Side-chain changes in a nanobody designed against a DUF1870 family protein

The target was a DUF1870 family protein: MSWSKLNNFELQALRKLLCLDVSEAAELIGGVTNRTWQYWEVGRNEIPCEIDYEMYGLTSLRNQLIDKSVEEVELGDLGPLRWYHMFEPKNGERKDGHIYFIDDYPACNKVHWRLHQSVLAYLFAEGGEVELDANAPLNKESYIYKWFNFLTDEQLEDAKNEEIFRQKGIID

The starting binder was a nanobody, numbered sequentially along its chain: EVQLVESGGGLVQTGDSLRLSCAASGSLYDINDMAWFRQAPGKQRELVARVIVGSPAQYADFAKVRFTISRDTAKQTVYLQMSSLRPEDTAVYYCAVRDVDGSYWGQGTQVTVSS

Modelled complex:
Amino acid sequence: MSWSKLNNFELQALRKLLCLDVSEAAELIGGVTNRTWQYWEVGRNEIPCEIDYEMYGLTSLRNQLIDKSVEEVELGDLGPLRWYHMFEPKNGERKDGHIYFIDDYPACNKVHWRLHQSVLAYLFAEGGEVELDANAPLNKESYIYKWFNFLTDEQLEDAKNEEIFRQKGIID
Amino acid sequence: EVQLVESGGGLVQTGDSLRLSCAASGSLYDINDMAWFRQAPGKQRELVARVIVGSPAQYADFAKVRFTISRDTAKQTVYLQMSSLRPEDTAVYYCAVRDVDGSYWGQGTQVTVSS
């Protein structure tokens, strides 16, 4: 993907493509208020170049995830894909940009969860034989599962440490 | 936790060359893109150079001839080679990197070009 300066319509289009609402984009991408982000999208204020960089970066990652997952679809290797619900940690501390799912996941951040939704939506819309199901069995061999659940050793270690802290009563 | 640390800045004279480095202090996974930005006093931050893996490097107009972005994947280091420096290049230079986990920004390194 080539980089160019986003105009206000393109910023909004990429945000929607990434499945981010305005509050999520403002907080997690921009580090700004909802109003500041909205002013960028309606063209009242110039979009900072940092925002161009972040939005193109996420879009490029989305395209890479799609490309690798499409290979699996074409080989007939994918069954229904799990559509994950977000569960916020109860009584625990959030790390910036991370979402903790109570039952099935190590920690992941909300931007990655939204990006996962965006990729799955593409695979469903283009694949024809790909189903989305909140109760689908986990396909642990698929590229998208491995990326979402085992993206980094750091994220895995953080999730293990949080569980240990909970067992010791340091956090709920 | 990954932190990016820029180095190689300093005071130089017009016409000099300078190589900025940006090194990660932790593990990065499958770097997807990297960039250099700069911010002069009283001005907005601006892109200097960017490369997305698999694509040619892109440069701001002021940088196209004089600056080169590169990386050493084995060392997790991003570079900006700057030549024919001018007083207008005086700024704090920031690096940014994105891997599969997210984006990371450095704290910046000062470059001052005297006439």

All structures and binding outcomes were computed predictions rather than measurements.

In step 1, adding D101S to the binder was predicted to tighten binding. Both residues at this CDR3 position hydrogen-bonded to target H112 through their backbone, and binder V100 gained a backbone hydrogen bond to target W147. Removing a negative charge may have helped the loop settle against an acidic target. The change was carried forward.

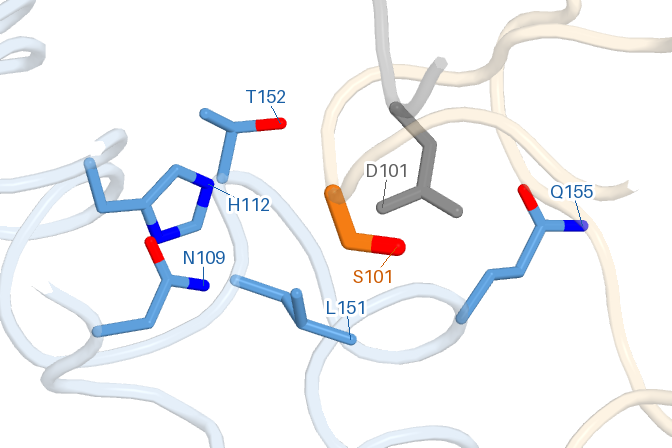
D101S near target H112, L151 and Q155, with the old side chain gray, the new one orange and target residues blue. The close-ups each come from a single predicted structure, whose polar contacts are dashed; the discussion ignores those that don't recur across predictions.

In step 2, D33L and R98Y together were expected to improve binding. In CDR1, L33 gave up the aspartate's hydrogen bond to target Y53 but packed against both Y53 and Y56. In CDR3, Y98 traded a salt bridge with target E54 for broader packing across Y53, G57, L58 and L61. The binder shifted, forming salt bridges from its D30 and R50 to target K68 and D52, respectively. Better coverage of a nonpolar helical face probably helped, although neither change was tested alone. Both were kept.

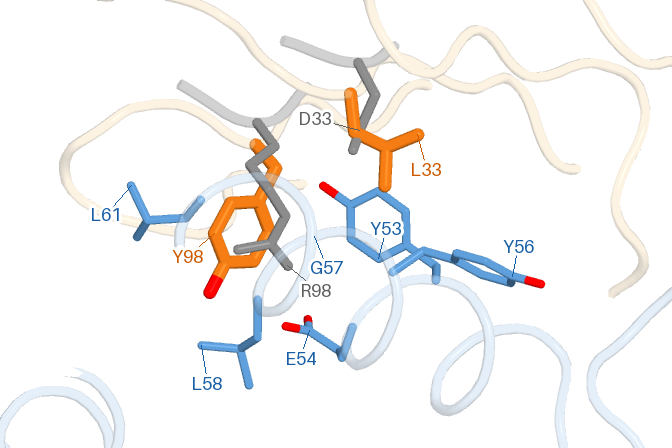
D33L and R98Y beside target Y53, E54, Y56, G57, L58 and L61.

In step 3, N32Q and I52V made no predicted difference to binding and were not retained. Binder Q32 left target S60 to contact L61 and hydrogen-bond to Q64, while V52 in CDR2 still met target Y56. Losses elsewhere, including the salt bridge to target K68, may have offset the gains.

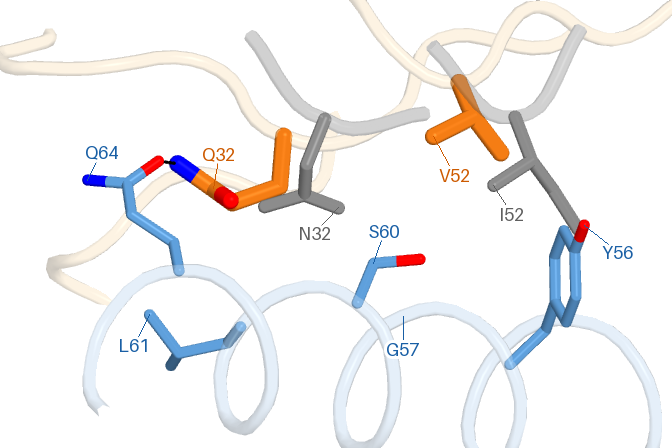
N32Q and I52V with target Y56, S60, L61 and Q64.

In step 4, S101R was computed to have no effect and was set aside. The serine by then only grazed the target, whereas arginine lay against target F150 and L151 and formed a salt bridge with E154. The cost of ordering a long, flexible side chain may have cancelled that benefit.

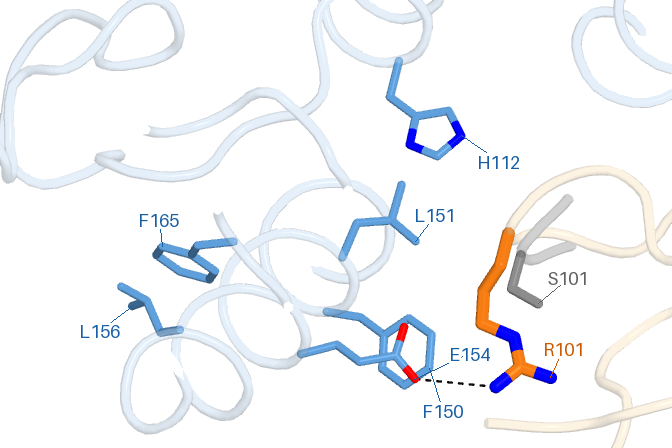
S101R among target H112, F150, L151 and E154.

Step 5 evaluated A96L and S103T, giving a far looser predicted binder than the best design so far. In CDR3, A96 had rested against target Y53 and S103 had hydrogen-bonded to target E54. The variant could not be placed reliably, so its contacts were unknown. Extra bulk at either position may have crowded the interface. Both changes were discarded.

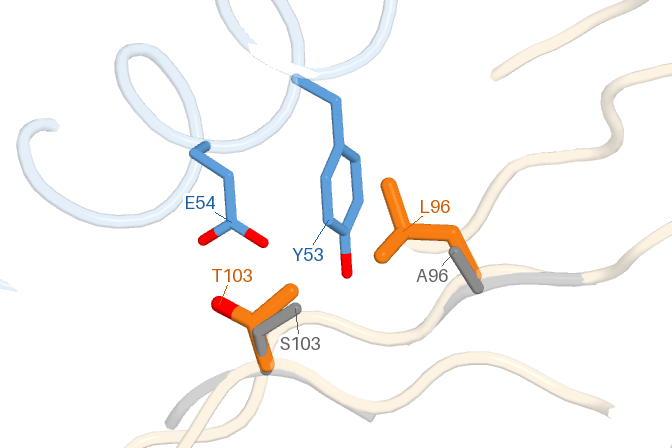
A96L and S103T laid onto the earlier design's pose, beside target Y53 and E54.

In step 6, Y29N and Y104F seemed to leave modelled affinity where it was, and neither was kept. Binder Y29 in CDR1 had hydrogen-bonded to the backbone of target A159 and packed against E162, F165 and I171, while asparagine made only glancing contact. Binder residue 104 scarcely reached target Y53 in either form.

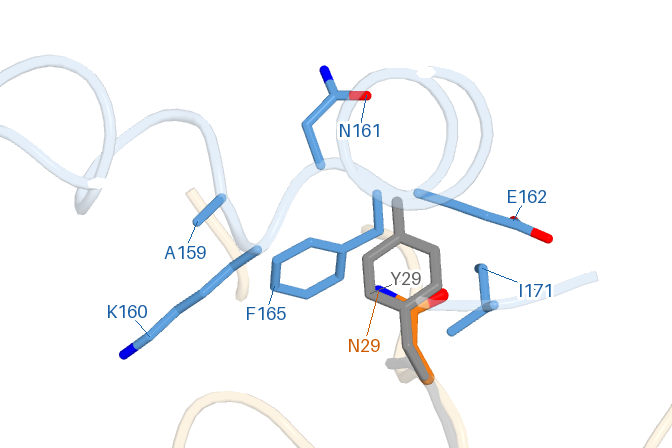
Y29N near target A159, E162, F165 and I171.

In step 7, adding S27A was predicted to make binding no different, and it was dropped. This CDR1 serine had only brushed target A159, K160 and E162, and alanine made no lasting contact, suggesting that the hydroxyl contributed little.

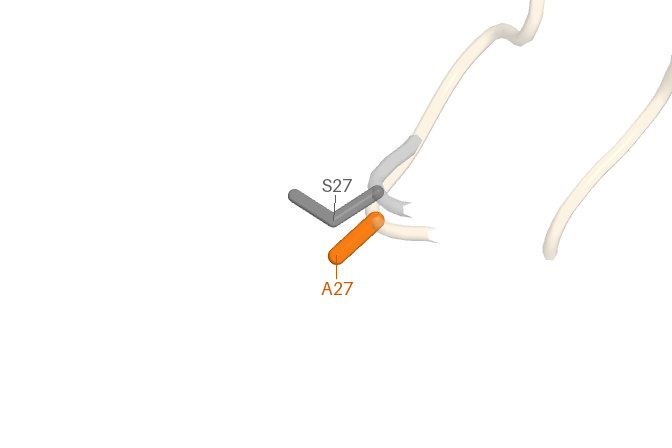
S27A with the old binder laid onto the new pose and no target residue close enough to draw.

In step 8, S27E and Y29I were expected to leave binding as it was. Binder E27 found no stable partner, and I29 exchanged the tyrosine's contacts for packing against target F150. Neither change was carried forward.

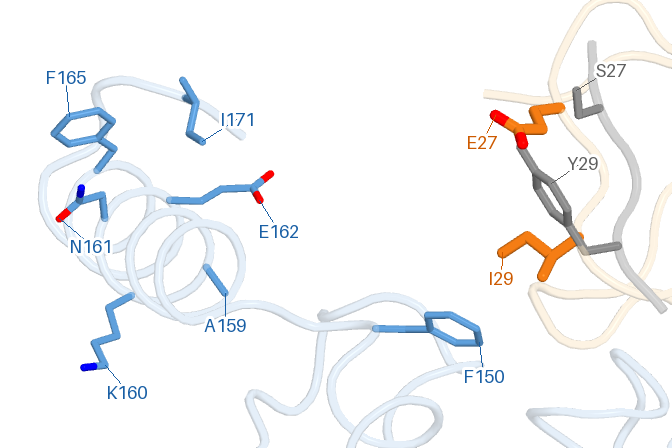
S27E and Y29I with target F150, A159, E162 and F165.

In step 9, Y29F gave a design predicted to bind no differently, and it was not adopted. Phenylalanine held none of the tyrosine's contacts, and binder D30 lost its salt bridge to target K68. These interactions therefore appeared dispensable.

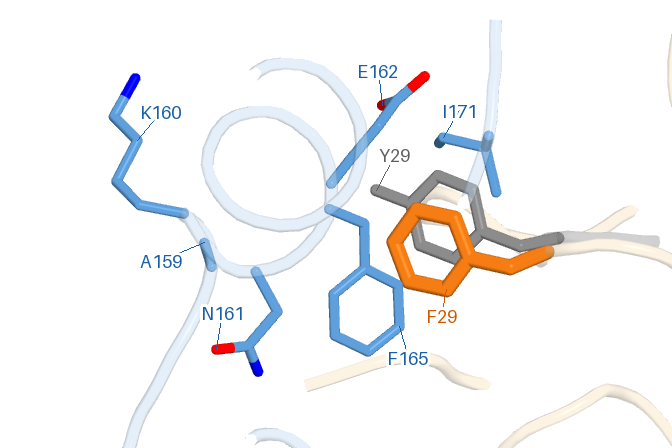
Y29F beside target A159, E162, F165 and I171.

In step 10, L33I was neutral in the prediction, so leucine stayed. Isoleucine preserved the packing against target Y53 and Y56 and added G57, while binder A35 lost contact with target Y53. The two aliphatic shapes seemed to suit this patch similarly.

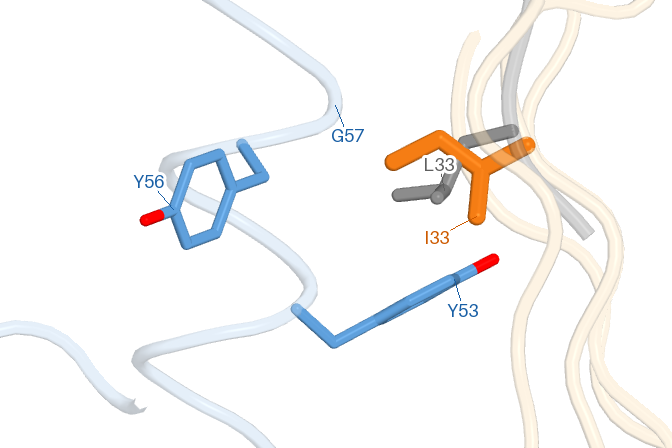
L33I against target Y53, Y56 and G57.

Step 11 evaluated L33Y and Y104V, and the result was modelled to bind about as tightly as the best design so far. Binder Y33 covered target Y53 and Y56 as leucine had, suggesting room for a ring, and binder V104 remained at the margin of the interface. Neither was retained.

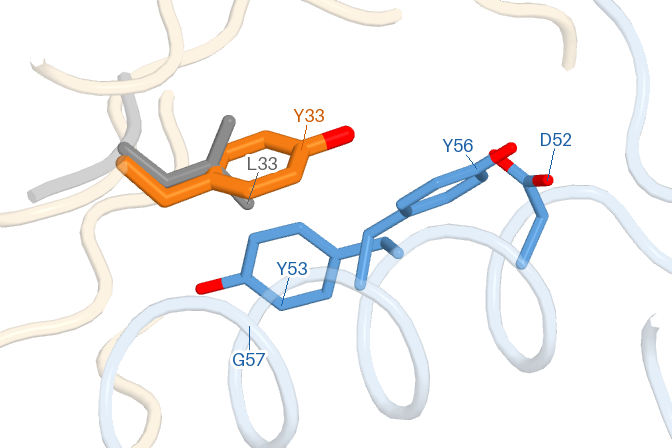
L33Y with target D52, Y53, Y56 and G57.

In step 12, Y29S and Y98R appeared to lower predicted affinity and were rejected. Binder S29 made no persistent contact. R98 regained the salt bridge with target E54 but lost the tyrosine's contacts with target Y53 and L61. Because other replacements of binder Y29 had been tolerated, losing the ring at 98 was the likelier cause, although this step did not isolate it.

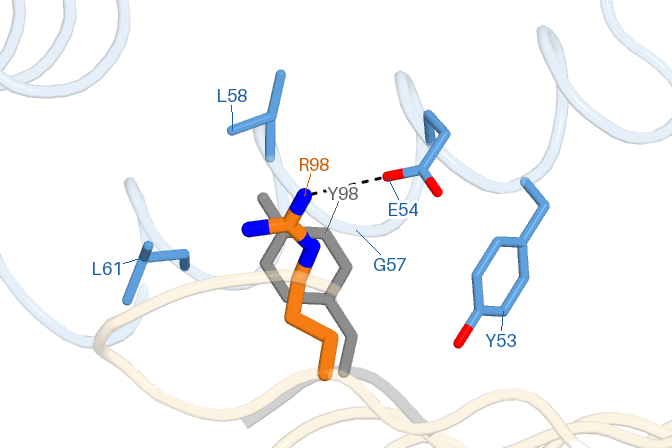
Y98R beside target Y53, E54, G57, L58 and L61.

In step 13, S27N and Y29F left computed binding essentially unaltered and were not kept. Neither new residue engaged the target consistently. Binder D30 and N32 gained hydrogen bonds to target Q64, while binder I52 lost its packing against target Y56.

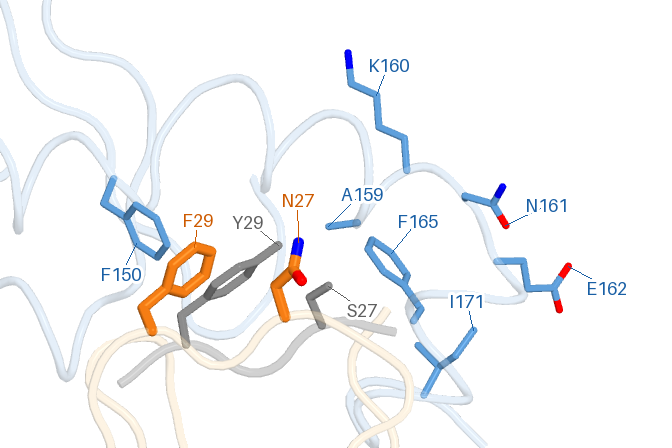
S27N and Y29F near target F150, A159, E162 and F165.

In step 14, D30A had no predicted effect, and aspartate was retained. Alanine at this CDR1 position lost the backbone hydrogen bond to target Q64 and the salt bridge to K68. Such polar pairs compete with water, which may explain their small net contribution.

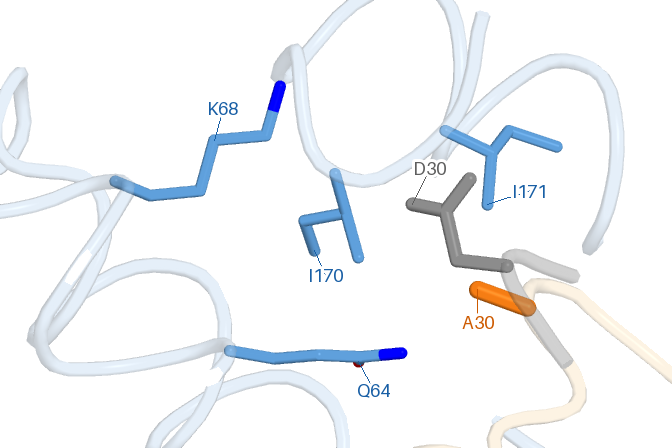
D30A with target Q64 and K68.

In step 15, adding V53R and D99L was predicted to tighten binding, and both were kept. In CDR2, V53 had made no stable contact, whereas R53 lay against target Q64 and formed a salt bridge with D67. Binder residue 99 in CDR3 remained peripheral, with leucine just reaching target L61 and D158. The pose shifted, bringing binder E1, V2 and Q3 against target E162, D158 and I171, respectively. The new charge pair, removal of an acidic side chain or the repositioning could each have contributed.

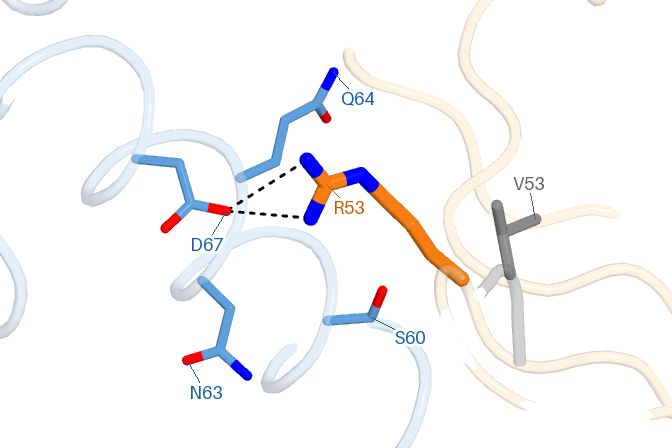
V53R near target S60, N63, Q64 and D67.

The best design overall combined D33L, V53R, R98Y, D99L and D101S. It had a confidently modelled interface and was predicted to bind far better than the starting nanobody.

Its sequence was: EVQLVESGGGLVQTGDSLRLSCAASGSLYDINLMAWFRQAPGKQRELVARVIRGSPAQYADFAKVRFTISRDTAKQTVYLQMSSLRPEDTAVYYCAVYLVSGSYWGQGTQVTVSS

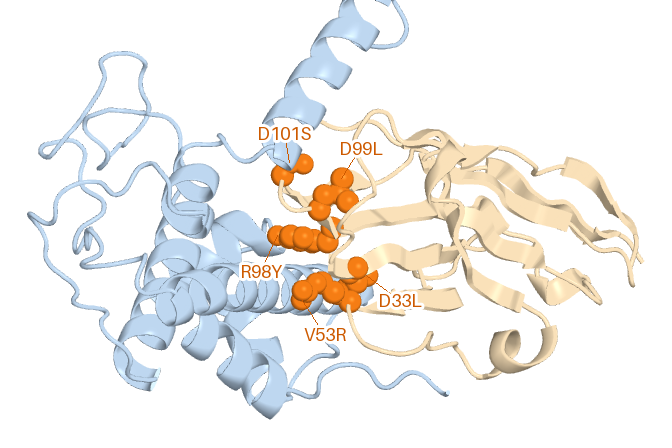
The final complex, with the target pale blue, the binder pale orange and side chains that differ from the start as orange spheres.

Overall, the predictions favored a binder that covered the target's helical face at Y53, Y56, G57, L58 and L61. This meant tyrosine at binder position 98 and a sizeable nonpolar surface at 33, where leucine, isoleucine and tyrosine served similarly. Framework F37 and W105 also packed against target Y53, although they were never varied. Around this core, binder R45, R50 and R53 paired with target E50, D52 and D67, respectively, and position 101 did better with serine than aspartate, with arginine also tolerated.

The predictions favored keeping binder A96 and S103 small, since enlarging both gave the largest setback, and they argued against trading the ring at 98 for a salt bridge. Changes at binder positions 27, 29, 30 and 104 offered no predicted gain, even when they visibly rearranged the contacts.